Designing a minibinder against rat S100-A8

The target was rat protein S100-A8, with this sequence: MATELEKALSNVIEVYHNYSGIKGNHHALYRDDFRKMVTTECPQFVQNKNTESLFKELDVNSDNAINFEEFLVLVIRVGVAAHKDSHKE

The starting design was a 94-residue minibinder: SVYDKAEEFERHYIRILREARRGGPEARLLKDIATNIAFRLIVLLMVGTVETYEAFIEELKRIYREYGGRSPILRELIRTAIEIAEALKRELEQ

Here is the predicted structure of the unmutated complex.
């Protein structure tokens, strides 16, 4: 049986792969797919944010797509926001 | 705060990603190390325990000893990851 760590990692990877397409030999998350992903998977995180501004910030390579490493920056932000909210209770 | 430390971690990671755009094998190695650290931090934010935070901190110290001399940015990334893990651990101990 997979550990809690392995399950969590698999879930993060699966979300990225579910919304990304293929660019060359790796996955790429294009602007429209990014918008769909964040509005579907992180609705509370993005309800007061400009998703185009967020996309541009995460697109470190400026190639109009989010690679997996850039996606991890988003995941960290969402995780910290969720963690902070859980402690306001 | 964990939020402020996470923003600092992100800045260091983004700089490593930028330098890897044109880098050779060394810059790619540093990117791979930093990405592994980011993965572990994400998981710990979701399902961490005192024991897993402590194990992560010890692993980060090991990586610092082995690779820290190669990059001041990697050293700063590791330091901020340790600070985040310590802060998360303290929250569970309260």
């Amino acid at each position: 049986m997979a550990t809690e760590l392995e399950k969590a990692l698999s879930n993060v990877i699966e979300v990225y792969h579910n919304y990304s397409g293929i660019k060359g030999n790796h996955h790429a998350l294009y602007r429209d797919d990014f918008r769909k992903m964040v509005t579907t998977e992180c609705p509370q995180f993005v309800q007061n944010k400009n998703t185009e501004s967020l996309f541009k910030e995460l697109d470190v390579n400026s190639d109009n797509a989010i690679n997996f490493e850039e996606f991890l920056v988003l995941v960290i932000r969402v995780g910290v926001a969720a963690h902070k909210d859980s402690h306001k209770e | 705060s964990v939020y402020d430390k996470a923003e600092e971690f992100e800045r260091h990671y983004i700089r490593i990603l930028r330098e890897a755009r044109r880098g050779g094998p060394e810059a790619r190695l540093l990117k791979d190390i930093a990405t592994n650290i980011a993965f572990r931090l994400i998981v710990l934010l979701m399902v961490g325990t005192v024991e897993t935070y402590e194990a992560f901190i010890e692993e980060l110290k090991r990586i610092y000893r082995e690779y820290g001399g190669r990059s001041p940015i990697l050293r700063e990334l590791i330091r901020t990851a340790i600070e985040i893990a310590e802060a998360l651990k303290r929250e569970l101990e309260q």

All structures and binding outcomes here are computed predictions, with no experimental measurements behind them.

Trial 1. For the R21K variant, we expected binding on par with that of the parent, the best design so far, which here was the starting one. The mutation exchanged one long, positively charged side chain for another in the binder's first helix. Neither version could be placed reliably on the target, so we had no contacts to compare, and the parent stayed.

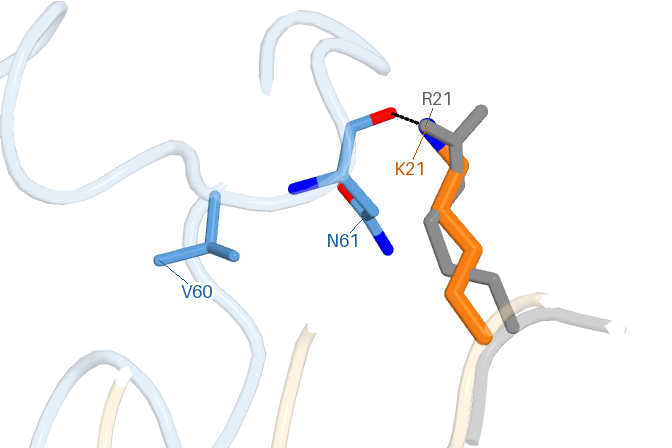
R21K near target V60 and N61, with the old side chain in gray, the new one in orange and the target's residues in blue. These views use one predicted model apiece and draw its polar contacts as dashes; the text counts only contacts that most of the models share.

Trial 2. When the binder took on I42F, the predicted result was a loss of binding. This put a larger, aromatic side chain in place of a branched aliphatic one in helix 2. The extra bulk may have been hard to accommodate, but with no trustworthy complex for either design, that was only a guess. We dropped the mutation.

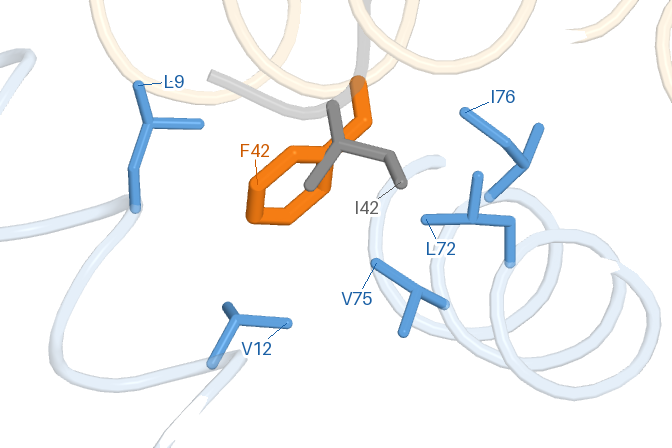
I42F with target L9, V12, L72, V75 and I76.

Trial 3. K31E rendered the binder less sticky toward the target in the prediction. It reversed a charge in helix 2, which would be unfavorable if that position faced an acidic part of the target. The binder's placement was still uncertain, so we could not point to a broken interaction. K31 stayed.

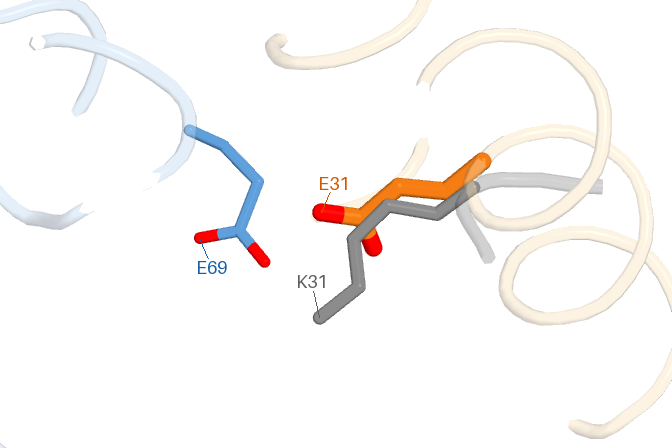
K31E with target E69.

Trial 4. For the E91I variant, we expected weaker binding than the parent's. Near the end of helix 4, a charged side chain able to accept hydrogen bonds gave way to a purely hydrophobic one. Again, neither design settled into a definite position from which to read the cause, and we kept the glutamate.

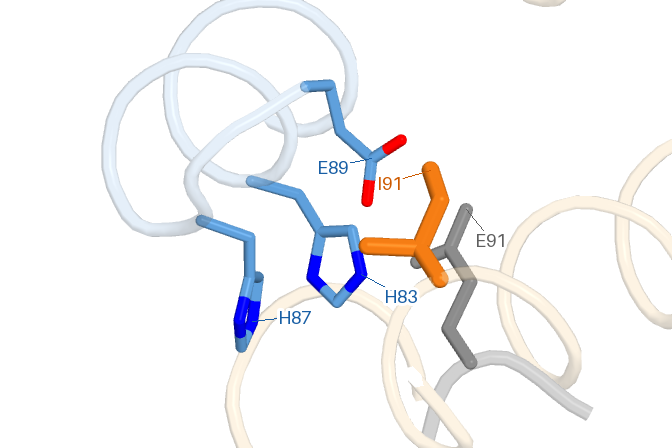
E91I with target H83, H87 and E89.

Trial 5. With I14L/L88H, the modelled result was a loss of binding. The first mutation reshaped a hydrophobic side chain in helix 1, and the second brought a polar ring into helix 4. We had no dependable contacts before or after, and no way to divide the blame. Both were discarded.

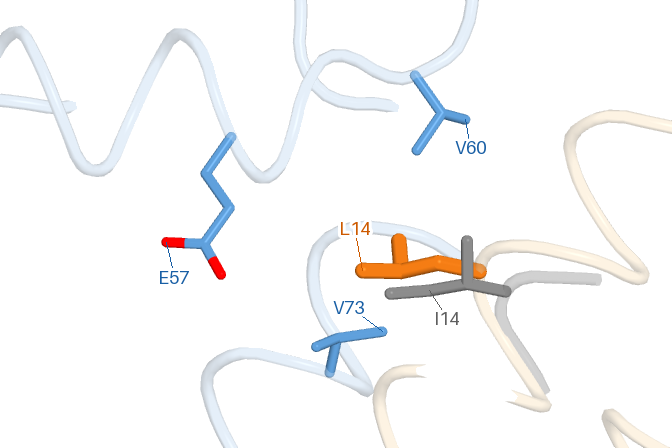
I14L with target E57, V60 and V73.

Trial 6. A6F/Y64E made the binder far stickier toward the target in the prediction, and for the first time it docked in a well-defined way. The new F6, in helix 1, rested against target V80, while E64, in helix 3, made no lasting contact with the target. A phenyl ring offers much more hydrophobic surface than alanine's methyl group, so it was plausible that F6 helped anchor the helix. The two mutations arrived together, however, and Y64E could have acted through the binder's own fold. This pair gave us a new parent.

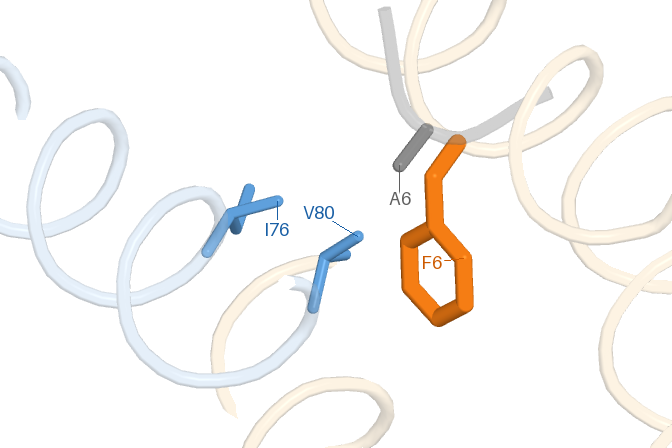
A6F with target I76 and V80.

Trial 7. For the F39L/E86K variant, we expected stronger binding than the parent's. In helix 2, F39 had touched target L9, V12, I13, F68 and L72, whereas the smaller leucine kept only F68 and L72. Elsewhere, binder F6 picked up target I76, and binder L45 let go of target V80. Position 86, in helix 4, stayed clear of the target with either charge. Perhaps leucine allowed the helices to sit more comfortably on this hydrophobic surface, though we could not separate its effect from that of E86K. Both were carried forward.

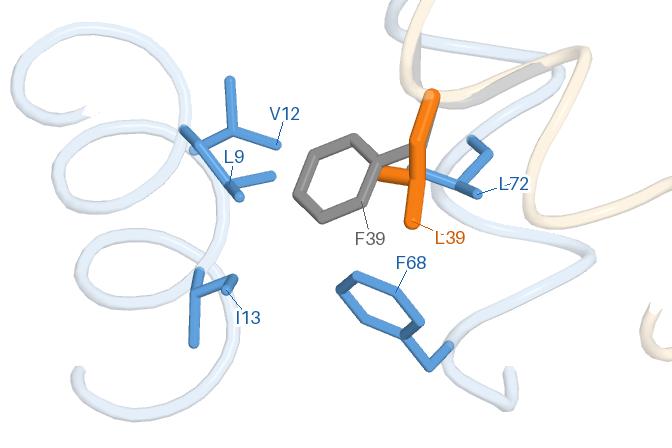
F39L with target L9, V12, I13, F68 and L72.

Trial 8. When the binder took on L30F, the predicted result was an improvement in binding. Neither leucine nor phenylalanine at this helix 2 position engaged the target, and the only shift was that binder I14 lost touch with target V73. The contacts therefore did not explain the gain, which may have come from within the binder. F30 joined the parent.

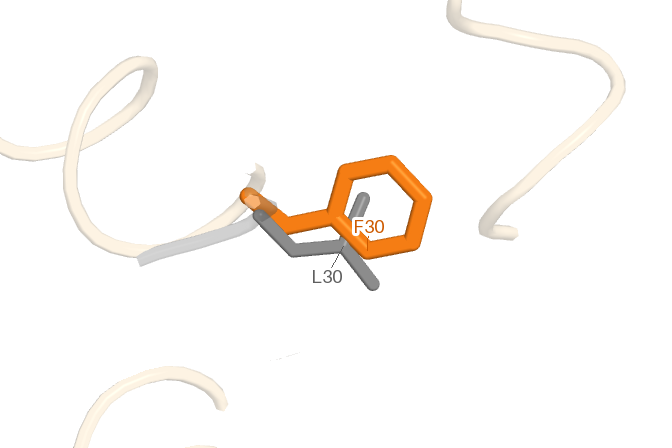
L30F, with no target residue close enough to be drawn.

Trial 9. I42G rendered the modelled binder stickier toward the target. I42 had pressed against target L72, V75 and I76, while glycine merely grazed the last two. Other residues made new contacts: binder Y13 formed a hydrogen bond to the backbone of target E69, L17 reached target E70, and A38 met target L72, although L39 gave up target F68. Glycine usually destabilizes a helix, but here removing a side chain may have let the binder settle closer. That reading also fitted the setback with the bulkier I42F in trial 2. This variant became the parent.

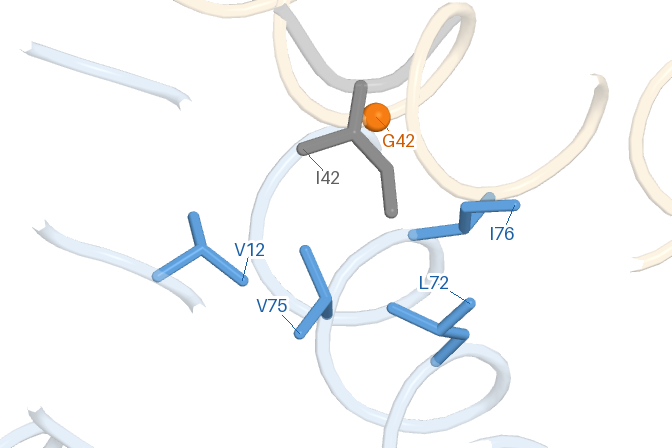
I42G with target V12, L72, V75 and I76.

Trial 10. For the E51S variant, we expected binding about level with the parent's. Position 51, in helix 3, had no persistent contact with the target as either glutamate or serine. Removing a charge there apparently mattered little, and we left the parent alone.

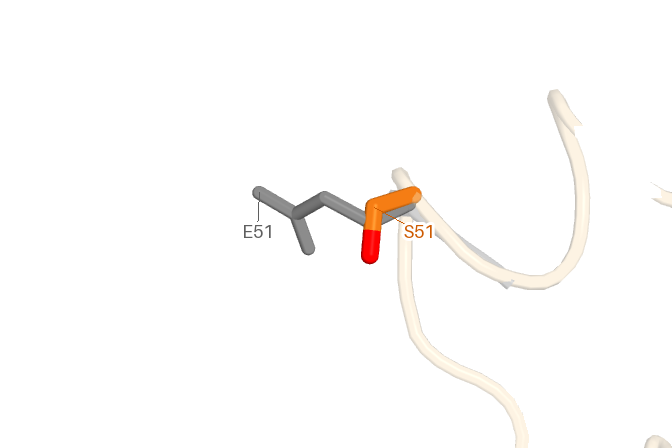
E51S, with no target residue near enough to appear.

Trial 11. With F6M/K31R, the predicted result was a loss of binding. F6 had spanned target I76 and V80, but methionine held only V80. K31 had formed a salt bridge with target E69, and arginine stayed alongside that residue without the bridge. There were new contacts from binder T35 to target L72, L39 to target I13 and M46 to target G79, while binder V47 lost target A8. The additions evidently did not compensate. This trial alone could not tell us which mutation was responsible, and we kept neither.

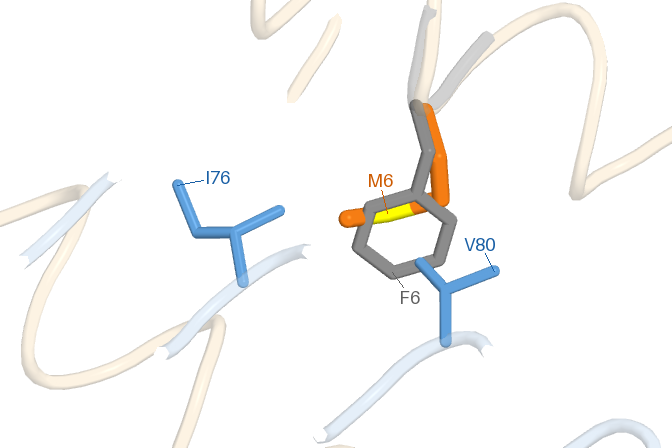
F6M with target I76 and V80.

Trial 12. Y3D/L44A left the binder less sticky toward the target in the prediction. In helix 1, Y3 had lain against target V80, H83 and K84 and hydrogen-bonded to H83; aspartate replaced all of that with a salt bridge to K84. In helix 2, alanine no longer reached target L5 as L44 had. Binder L45 also lost target V80 and H83, and V47 lost target A8. A charge pair seemed a poor trade for so much packing, though either mutation could have driven the loss. The parent stood.

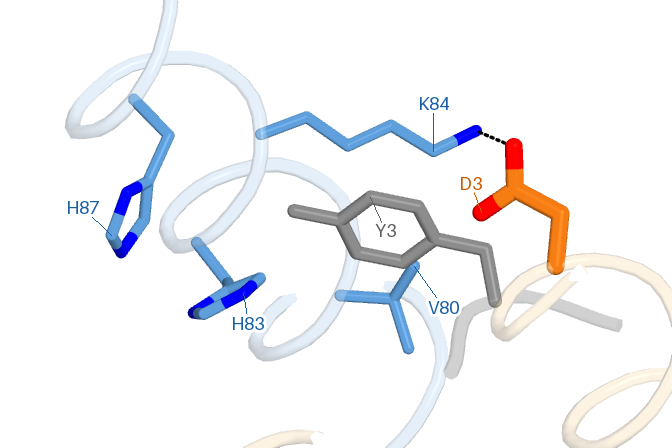
Y3D with target V80, H83, K84 and H87.

Trial 13. For the A87E variant, we expected binding comparable to the parent's. This helix 4 position did not engage the target before or after, so the added charge presumably had little to attract or repel across the interface. We did not adopt it.

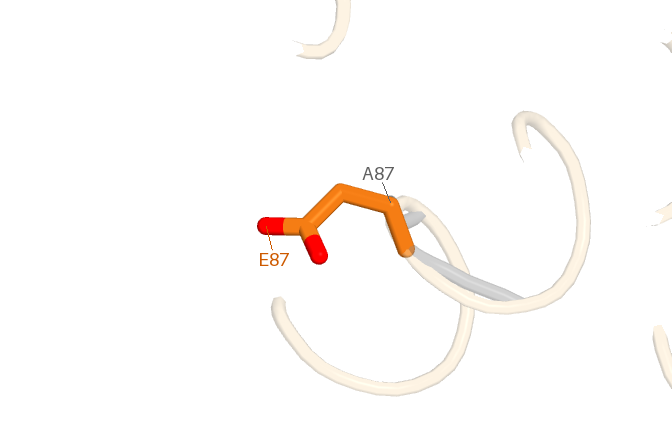
A87E, with no target residue within drawing range.

Trial 14. When the binder took on Y13N/L17R, the predicted result was a large loss of binding. Y13 had leaned on target E69 and V73 and hydrogen-bonded to the E69 backbone. One turn along helix 1, L17 had contacted target V60, E69 and E70. With both replaced, the binder no longer had a reliable placement. Arginine might have looked attractive beside two glutamates, but the pair of mutations probably removed too much nonpolar surface, and asparagine is much shorter than tyrosine. We could not assign the damage to either one, and rejected both.

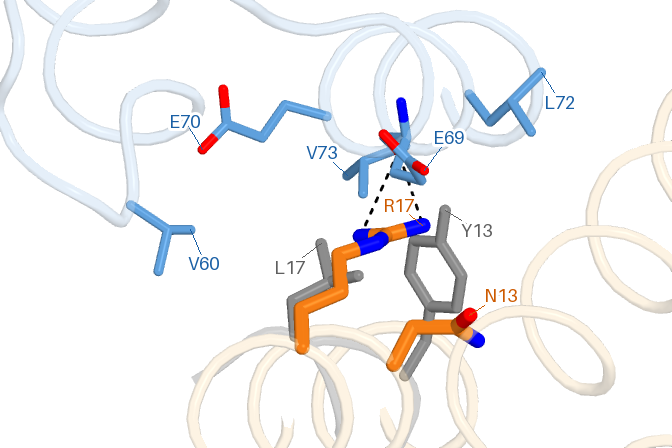
Y13N/L17R with target V60, E69, E70, L72 and V73.

Trial 15. E10W rendered the binder far less sticky toward the target in the prediction. E10, in helix 1, had done two jobs, lying against target V73 and forming a salt bridge with target R77. With tryptophan, the whole docking arrangement became uncertain. The likely reasons were the missing negative charge and a ring system too large for the site. E10 stayed.

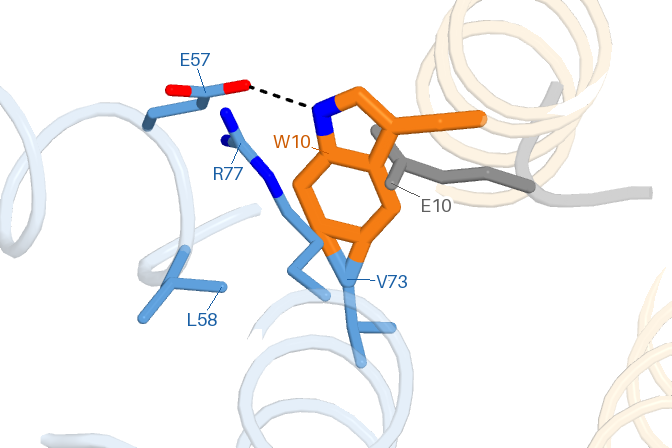
E10W with target E57, L58, V73 and R77.

Trial 16. For the V43Y variant, we expected much weaker binding than the parent's. V43, in helix 2, had nestled among target L5, A8 and L9. Tyrosine kept L5 and A8 but exchanged L9 for E4. Although binder Y3 gained target E89, other contacts in helix 1 suffered: F9 lost target I76, L17 lost target E70, and Y13 lost its hydrogen bond to the target E69 backbone. This suggested that the large ring had levered the binder out of position, and we kept valine.

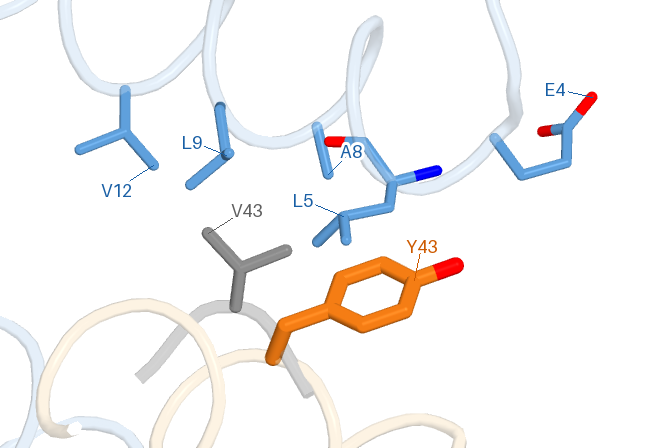
V43Y with target E4, L5, A8, L9 and V12.

Trial 17. With K31R alone, the predicted result was essentially no change in binding, so the parent remained. Arginine again touched target E69 without lysine's salt bridge, suggesting that the bridge itself was dispensable. Since trial 11 had the same parent, this pointed to F6M as the likely source of that loss. Both positive residues suited position 31, whereas glutamate in trial 3 had fared worse, possibly through repulsion from E69.

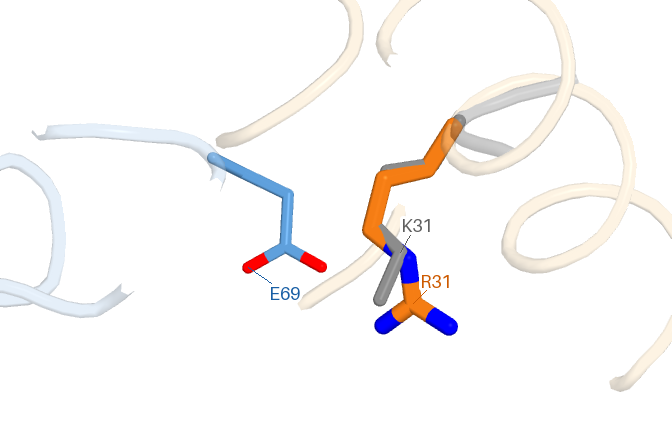
K31R with target E69.

The best design overall came from trial 9 and carried A6F/L30F/F39L/I42G/Y64E/E86K. It had a confidently modelled interface and was predicted to bind far better than the starting design.

Its sequence was: SVYDKFEEFERHYIRILREARRGGPEARLFKDIATNIALRLGVLLMVGTVETYEAFIEELKRIEREYGGRSPILRELIRTAIEIAKALKRELEQ

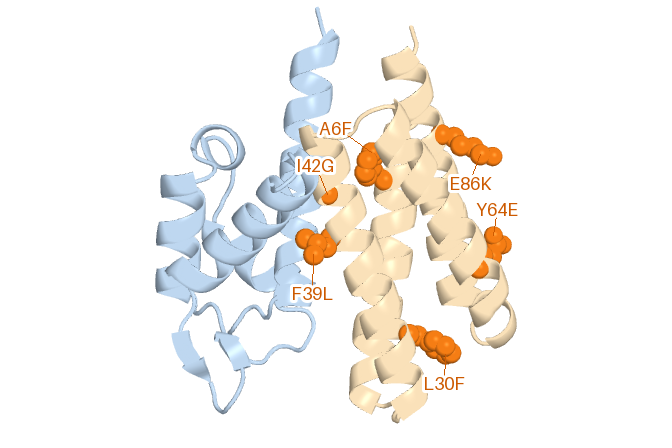
The whole final complex, with the target in pale blue, the binder in pale orange and the side chains that differ from the start as orange spheres.

So what did this target want? The predictions favored a largely hydrophobic interface carried by the binder's first two helices. On helix 1, they favored aromatic rings: Y3 by target V80, H83 and K84, F6 and F9 by target I76, and Y13 by target E69 and V73. Nonpolar I14 and L17 covered target V60, and acidic E10 paired with target R77. The evidence was most direct for E10 and reasonably good for F6, while Y3, Y13 and L17 were changed only in pairs and F9 was never varied.

On helix 2, the predictions favored a close fit over bulk. That meant glycine at 42 facing target V75 and I76, compact valine at 43 against target L5, A8 and L9, and leucines at 39, 44 and 45, with a positive residue at 31 beside target E69. Helix 4 added L88 against target H83, and E91 hydrogen-bonded to target H83 and H87.

The changes to avoid, by these predictions, were large rings at binder positions 10, 42 and 43, an acid at 31, isoleucine at 91, and probably methionine at 6. Replacing Y3 together with L44, or Y13 together with L17, was also costly, while positions 51 and 87 tolerated the changes tried.